# Designing a minibinder against a HEPN domain-containing protein: what each substitution did

The target is a HEPN domain-containing protein, possibly shown here as a single domain. HEPN domains are helical, and many are linked to RNA cleavage.

Target sequence: MLDVKRIEIAKRNFNQDIKDGYIRKQRPDDNLINALKNNANESLGVANFLFEEDISPLWVIVSSYYSMYYMSNAVLNKLGFKVGDQISHRVTADALIVLVRDKLKSRILQDYDKAKEEYEEIDNLTDEIIELYDLEHKKRLNSQYVMGYEVRISKSNTSLNRAKKFVLELEKTLLEL

The site is a mostly helical surface. Trp59, Val62 and Tyr66 form a greasy center, with Phe49, Leu50 and Ile55 nearby. Acids, including Asp123, Asp127 and Glu136, line one side, and a loop at Asp85, Gln86 and Ile87 borders another part.

The binder is a 63-residue minibinder whose two helices, joined by a loop, both contact the target. It was the first running best.

Starting binder sequence: MSKKSKKKEKRKEIIEFQLEMASFMRKSRKKRKSGNPDDYDDSSDEFLKLLKKQVKELKKLLK

Predicted structure:
Amino acid sequence: MLDVKRIEIAKRNFNQDIKDGYIRKQRPDDNLINALKNNANESLGVANFLFEEDISPLWVIVSSYYSMYYMSNAVLNKLGFKVGDQISHRVTADALIVLVRDKLKSRILQDYDKAKEEYEEIDNLTDEIIELYDLEHKKRLNSQYVMGYEVRISKSNTSLNRAKKFVLELEKTLLEL
Amino acid sequence: MSKKSKKKEKRKEIIEFQLEMASFMRKSRKKRKSGNPDDYDDSSDEFLKLLKKQVKELKKLLK
């Protein structure tokens, strides 16, 4: 469930992001919307491939999140908003709550926040992740000791299923707009 | 090529895939912090292009 504090934070941030230019009102751009929908589906397809082949649980999580990010921005552009390239992940999350909350179940909006937080954790750990993969490449470390391999597999399945549901629901929302 | 040799090559390619993706993601994070607010975040499009290229190469190896 989406709590009142999260909604109030989203409203304050959205208003400030408009003032700062991190998100802008604009005429919907059908070419951009279609490109974002295609990117969402392609990212989801890659996430599914990586999961099915058990290639990289971390990159299942990242590509699953990007599918949600792309589809979210397609819906926002249909509503007449374009997210810029600075802090775009937080800006997108807040804008969904402000602009689309009345059309989406609270769980769908919470799922976006969860996926974004998982992506940001990986994004913030890229130096450590590179170091550990380099050590594995040199055969000095078993990568299964990095971030609990079994936990990563379970989390990647959850991330993929969440992304599939999210993209489907937002595609339905997009068609209704 | 033996099953053991194929398994070792697959593991090596997966590690290299992960290194390339992590390195790009680190580069994109630094770029996003200095970006122009008028621009769409094209680093996410670059990420998808690289991911698709790398997955295509992994698919060739796994066949």

Structures and outcomes alike were computed by a predictive model; nothing here was measured.

## 1. p.Phe47Arg + p.Leu48Phe

In the starting binder, Phe47 on the second helix packed against target Trp59, Val62 and Tyr66. Its neighbor Leu48 sat on Asn39, Ser43 and Tyr70.

Predicted affinity fell, so the starting binder remained the running best. Arg47 gained a salt bridge with Asp123 and a hydrogen bond to Tyr119, while Phe48 kept its neighbors and added Glu42 and Tyr66. The binder also shifted, and Phe17 and Ala22 lost Trp59. The new charge pairing probably did not repay the lost nonpolar packing.

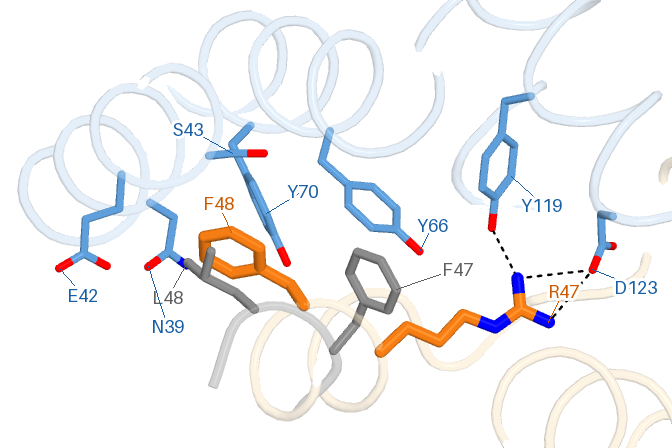
Close-up of p.Phe47Arg + p.Leu48Phe, old side chains gray, new ones orange and target residues blue, including Tyr66, Tyr70 and Asp123. Each close-up shows one of several predicted models, with close polar atoms joined by dashes; the description keeps to bonds found in a majority of the models.

## 2. p.Glu16Asp + p.Asp41Asn

Glu16, on the first helix, hydrogen-bonded to target His137. Asp41, in the loop, packed on Asp85 and hydrogen-bonded to Ser88.

Computed binding stayed about level, and the running best was kept. Asp16 only grazed His137, and Asn41 made slight contact with Asp85 and Gln86. Both hydrogen bonds were gone at little predicted cost, which the contacts alone don't explain.

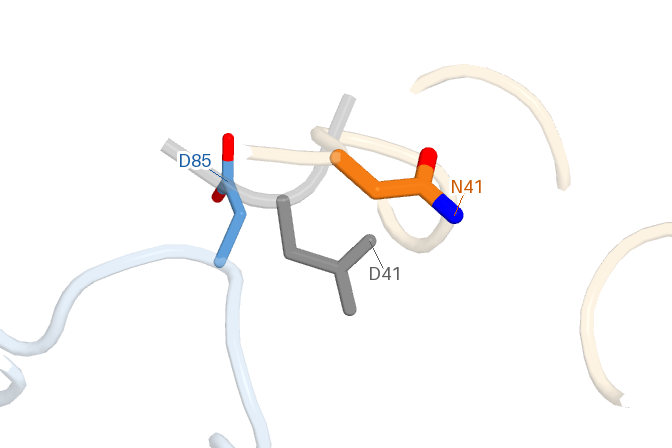
Close-up of p.Asp41Asn beside target Asp85, with the old binder laid onto the new pose.

## 3. p.Arg29Ile + p.Phe47Arg

Arg29, on the first helix, hydrogen-bonded to the backbone of Asp123 and to Thr126. Phe47 filled the greasy center described above.

This design was strongly disfavored by the calculation, and the running best stood. The model could not place the binder with confidence, so there are no new contacts to interpret. Exchanging a positive residue for a nonpolar one near acids, and a nonpolar one for a charge at the greasy center, plausibly hurt both places; the pair can't be separated.

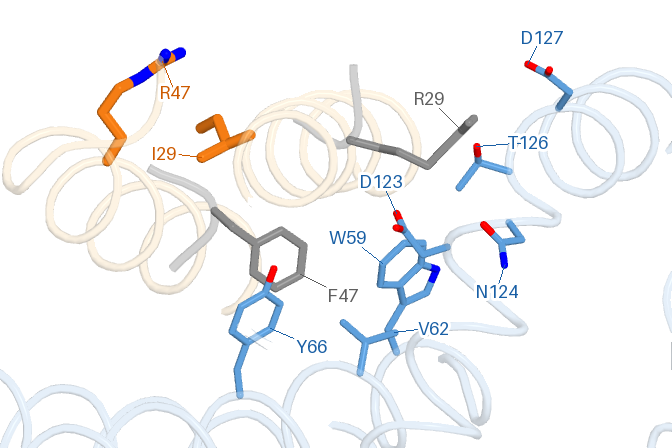
Close-up of p.Arg29Ile + p.Phe47Arg laid onto the earlier design's pose, with target residues including Trp59, Tyr66, Asp123 and Asp127.

## 4. p.Asp41Arg + p.Lys59Val

Asp41 still had its contacts with Asp85 and Ser88 in the running best. Lys59, on the second helix, lay against target Phe49.

The calculation saw no real difference, and the running best was unchanged. Arg41 touched Asp85 only lightly, while Val59 still packed on Phe49. Next door, Asp42 gained a backbone pairing with Asp85. Phe49 is nonpolar, so valine was probably an adequate partner for it.

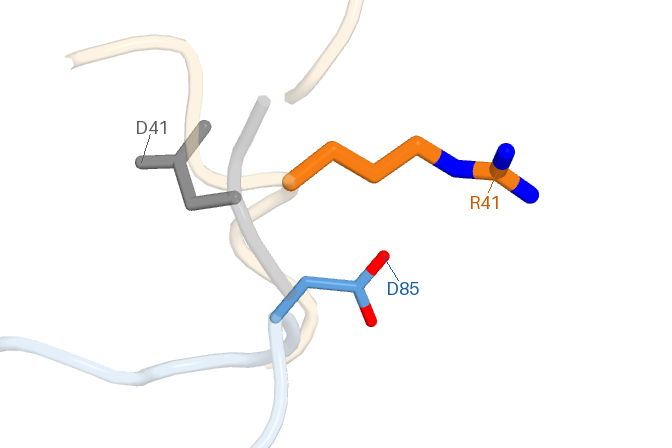
Close-up of p.Asp41Arg beside target Asp85, with the old binder laid onto the new pose.

## 5. p.Tyr40Asp + p.Asp41Met

Tyr40, in the loop, made only passing contact with target Lys82, Val83 and Asp85. Asp41 packed on Asp85 and hydrogen-bonded to Ser88.

Computed binding went up, and this design became the running best, carrying both substitutions forward. Asp40 paired backbone to backbone with Ile87 and packed on it, and Met41 packed on Asp85 and Gln86. Pro37's backbone also bonded to Gln86, and Asp42 reached Tyr69. The closer fit of the loop is a likely reason, though neither substitution can claim it alone.

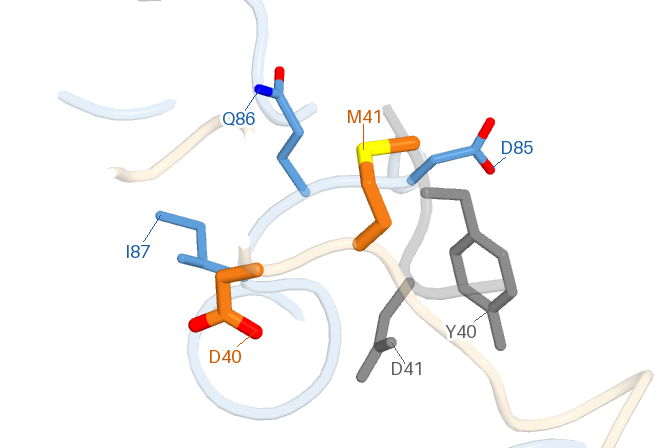
Close-up of p.Tyr40Asp + p.Asp41Met with target Asp85, Gln86 and Ile87, the old binder laid onto the new pose.

## 6. p.Arg26Thr + p.Arg29His

In the new running best, Arg26 made a salt bridge with target Asp127 and packed on Thr126 and Ile130. Arg29 also bridged to Asp127, besides its bonds to Asp123's backbone and Thr126.

Predicted affinity fell steeply, leaving the running best in place. No reliable placement emerged. Together the substitutions weakened the positive charge facing two acids, a plausible cause, but the pair doesn't show which loss mattered more.

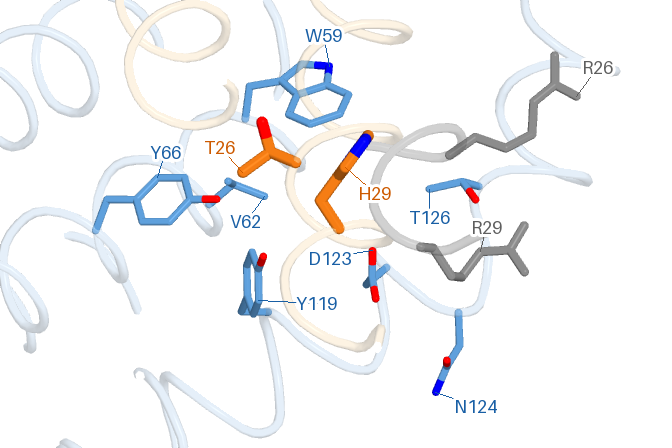
Close-up of p.Arg26Thr + p.Arg29His laid onto the earlier design's pose, with target residues including Asp123, Asn124 and Thr126.

## 7. p.Lys30Gln + p.Arg32Lys

Lys30 lay loosely near target Asp127. Arg32, toward the end of the first helix, held a salt bridge with Asp123.

The design underperformed the running best in silico and was not carried forward. Gln30 had no lasting contact. Lys32 brushed His89 and Tyr119 without the salt bridge, and Asp40 lost its pairing with Ile87. Lysine kept the positive charge, so the lost bridge, rather than charge itself, may be part of the reason.

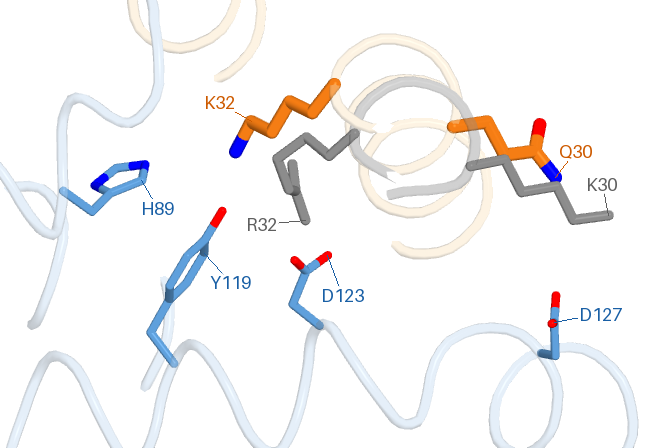
Close-up of p.Lys30Gln + p.Arg32Lys with target His89, Tyr119, Asp123 and Asp127.

## 8. p.Met25Pro + p.Arg29Glu

Met25, mid-helix, packed on target Trp59, Val62, Tyr119, Ile122 and Asp123. Arg29 had its contacts with Asp123, Thr126 and Asp127.

This was expected to be a much weaker binder, and the running best held. Its placement was too uncertain to read contacts from. Proline tends to disrupt helices, and glutamate would be repelled by the nearby aspartates; either could have contributed.

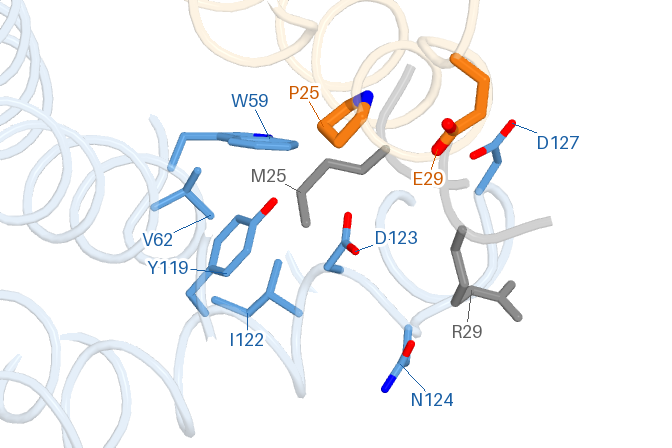
Close-up of p.Met25Pro + p.Arg29Glu with target residues including Trp59, Val62, Asp123 and Asp127.

## 9. p.Glu16Gln + p.Lys30Tyr

In the running best, both old residues had only light contacts: Glu16 with target His137, and Lys30 with Asp127.

Computed binding went down, so the running best stayed. Gln16 and Tyr30 touched the same residues just as lightly. The visible losses were in the loop, where Pro37 let go of Gln86 and Asp40 of Ile87. The contacts don't show how the substitutions would have caused that.

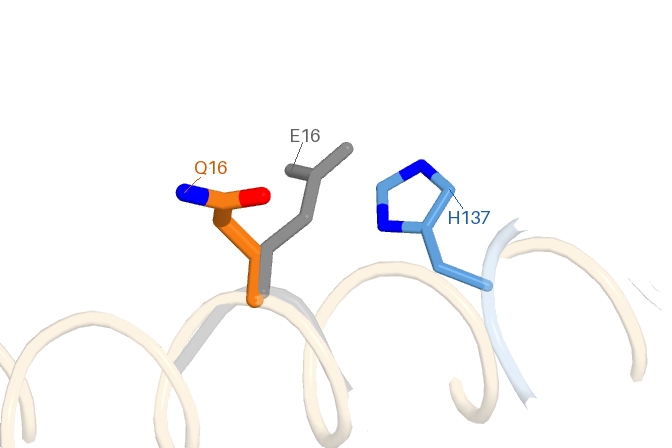
Close-up of p.Glu16Gln beside target His137.

## 10. p.Arg11Gln + p.Phe17Leu

Arg11, near the start of the first helix, formed a salt bridge with target Glu136 and packed on Met147. Phe17 packed on Leu50, Ile55 and Trp59.

The calculation disfavored this design, and the running best was retained. Gln11 hydrogen-bonded to Ser143 instead, while Leu17 had no steady contact. The loop lost its bonds to Gln86 and Ile87 as well. A lost charge pair and a smaller nonpolar side chain both fit the result.

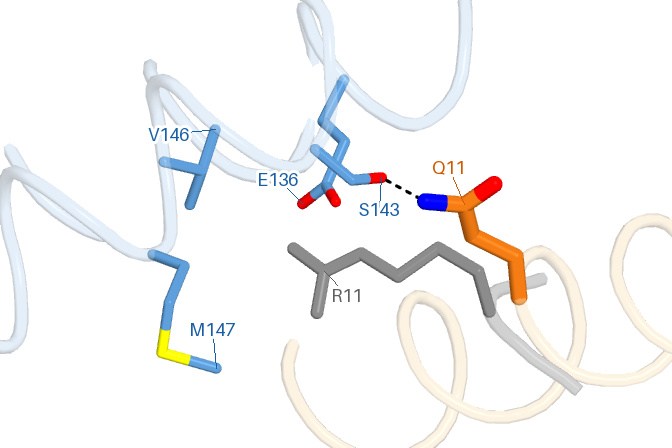
Close-up of p.Arg11Gln with target Glu136, Ser143, Val146 and Met147.

## 11. p.Met21Glu + p.Asp45Gly

Met21, on the first helix, packed on target Trp59. Asp45, on the second, hydrogen-bonded to Tyr70 through both backbone and side chain.

Predicted affinity dropped by a wide margin, and the running best was untouched. Glu21 bonded to Ser56 and packed on Leu58 and Trp59, but Gly45 merely neared Asn39. The binder shifted, losing Arg11's bridge to Glu136 and Ile14's packing on Ile55. A charge in a nonpolar spot and the loss of Asp45's side chain are both possible causes.

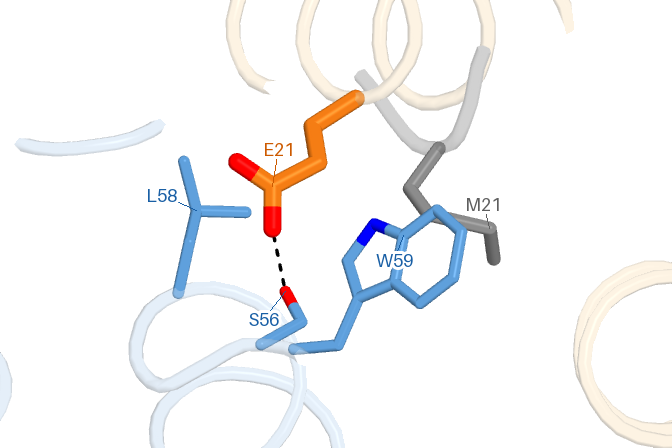
Close-up of p.Met21Glu with target Ser56, Leu58 and Trp59, the old binder laid onto the new pose.

## 12. p.Arg26Asn + p.Leu58Phe

Arg26 bridged to target Asp127 and packed on Thr126 and Ile130. Leu58, on the second helix, packed on Ile55.

This design outperformed the running best in silico and replaced it, with both substitutions carried forward. Asn26 hydrogen-bonded to Thr126 and Asp127, and Phe58 stayed on Ile55. Elsewhere, Lys10 bonded to Glu53's backbone and Arg11 added a bridge to Glu150. Asparagine's polar replacement for the salt bridge and phenylalanine's larger nonpolar surface may both have helped, but they were not tested apart.

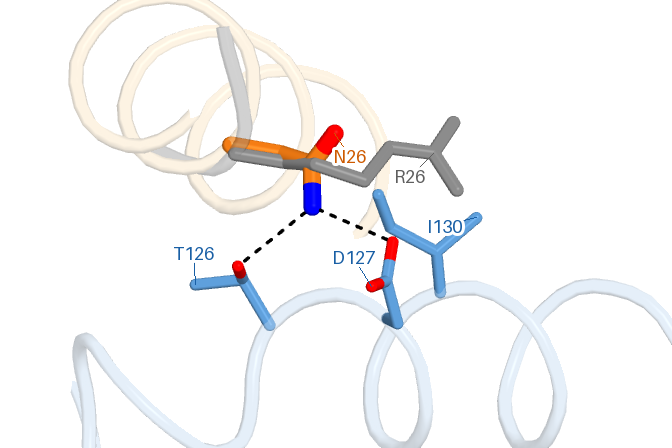
Close-up of p.Arg26Asn with target Thr126, Asp127 and Ile130.

## 13. p.Ile15Tyr + p.Asp38His

In the updated running best, Ile15 packed on target Tyr133, Glu136 and His137. Asp38, in the loop, hydrogen-bonded to Gln86.

It was expected to be a weaker binder, so the running best remained. Tyr15 kept Tyr133 and His137 and bonded to Asp134, but His38 had no steady contact. Lys10 lost Glu53, and Arg11 lost Glu136 and Met147. The bulkier tyrosine may have disturbed these neighbors.

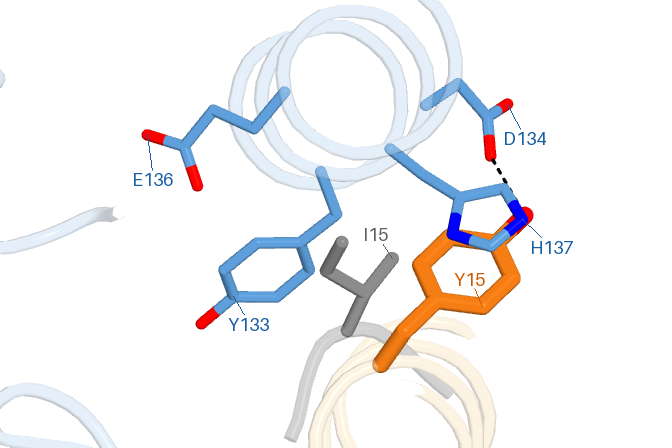
Close-up of p.Ile15Tyr with target Tyr133, Asp134, Glu136 and His137.

## 14. p.Met21Asp + p.Ser44Thr

Met21 packed on target Trp59. Ser44, at the start of the second helix, packed on Tyr66 and Tyr69 and hydrogen-bonded to Tyr70.

Computed binding went down drastically, and the running best persisted. The model gave no trustworthy placement. A small, charged aspartate is a poor substitute for methionine against Trp59, which is the likelier problem, though this pair alone doesn't prove it.

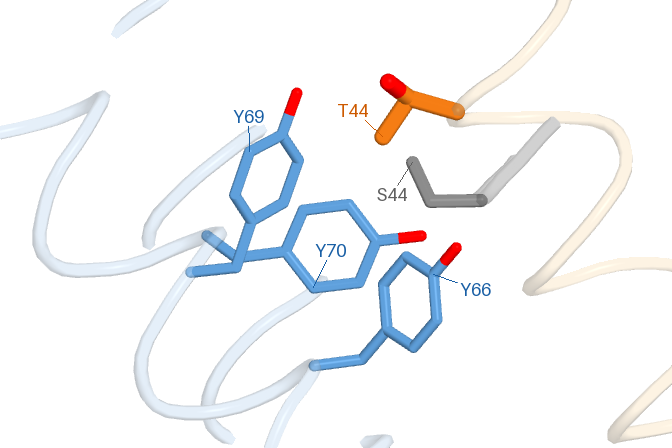
Close-up of p.Ser44Thr with target Tyr66, Tyr69 and Tyr70.

## 15. p.Gln18Glu + p.Met21Asp

Gln18, on the first helix, hydrogen-bonded to target Ser56, Trp59 and Tyr133. Met21 again had its packing on Trp59.

The calculation heavily disfavored this design, and the running best was kept. Once more the binder could not be placed confidently. The charge put in methionine's place is again a reasonable suspect, but Glu18 added a second one.

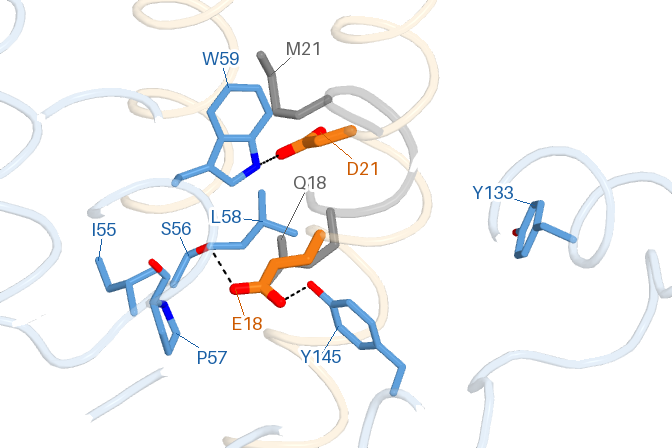
Close-up of p.Gln18Glu + p.Met21Asp with target residues including Ser56, Trp59 and Tyr133.

## 16. p.Gln18Glu + p.Ser44Thr

Gln18 and Ser44 had the same contacts as before: Ser56, Trp59 and Tyr133 for the first, Tyr66, Tyr69 and Tyr70 for the second.

Predicted affinity was practically unchanged, and the running best stayed. Glu18 kept its hydrogen bonds, although it sat near the like-charged Glu150. Thr44 packed on all three tyrosines and bonded to His89. Since this pair was tolerated, p.Met21Asp becomes the main suspect in designs 14 and 15.

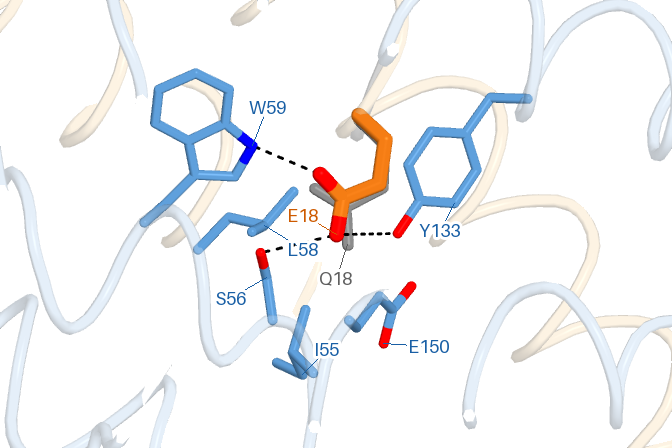
Close-up of p.Gln18Glu with target residues including Ser56, Trp59, Tyr133 and Glu150.

## 17. p.Gln18Glu + p.Phe47Leu

Gln18 held its three hydrogen bonds, and Phe47 packed on target Trp59, Val62 and Tyr66.

The calculation put this design level with the running best, which was not replaced. Glu18 bonded as it had in design 16. Leu47 kept Trp59 and Tyr66 but lost Val62, while Leu51 gained Trp59. Leucine is also nonpolar, which probably explains why the change was tolerated.

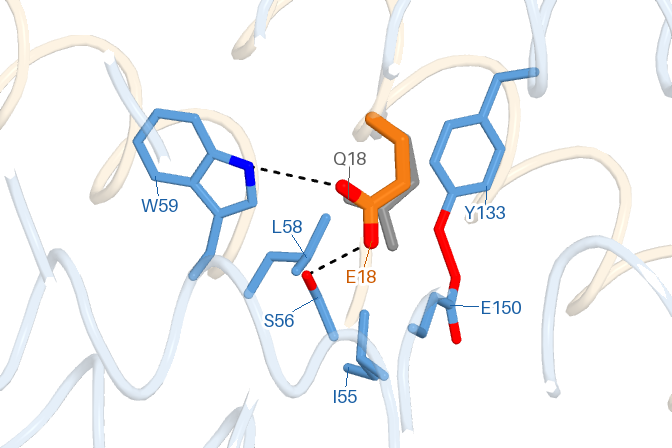
Close-up of p.Gln18Glu with target residues including Ile55, Leu58, Trp59 and Glu150.

## The overall best

Design 12 finished as the overall best, predicted to bind better than the start. It carries p.Arg26Asn, p.Tyr40Asp, p.Asp41Met and p.Leu58Phe.

Final binder sequence: MSKKSKKKEKRKEIIEFQLEMASFMNKSRKKRKSGNPDDDMDSSDEFLKLLKKQVKEFKKLLK

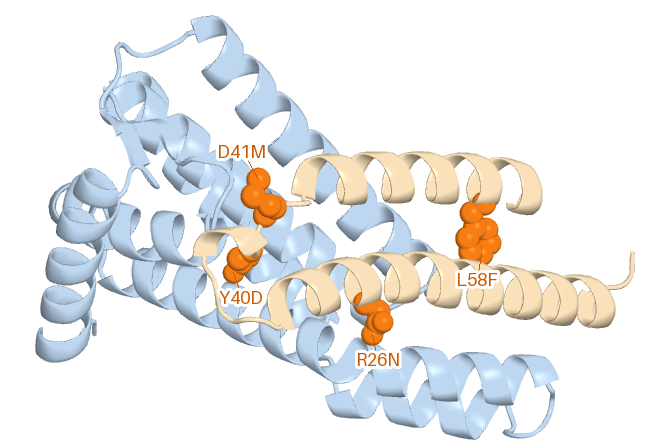
The whole final complex, target pale blue and binder pale orange, with the side chains that differ from the start as orange spheres.

## What this target wants from a binder

The predictions favor a nonpolar core over Trp59, Val62 and Tyr66, supplied by Phe17, Met21, Met25 and Phe47. Position 47 accepted leucine, but both designs with arginine there did worse. Acids at position 21 are best avoided: all three designs carrying one fell far, and the partners of p.Met21Asp were tolerated together.

Facing the target's acids, Arg29 looks important. Isoleucine, histidine and glutamate there all came with large predicted losses, though always beside another substitution. Arg11 and Arg32 also seem worth keeping, on thinner evidence. Position 26 need not be positive, since asparagine appeared in the best design.

The loop did best with Asp40 and Met41 together, lying close to Asp85, Gln86 and Ile87. On the second helix, a nonpolar side chain at position 58 suits Ile55, and phenylalanine was part of the winning pair. Positions 18, 44 and 59 tolerated the changes tried in at least one pairing, making them reasonable places to vary.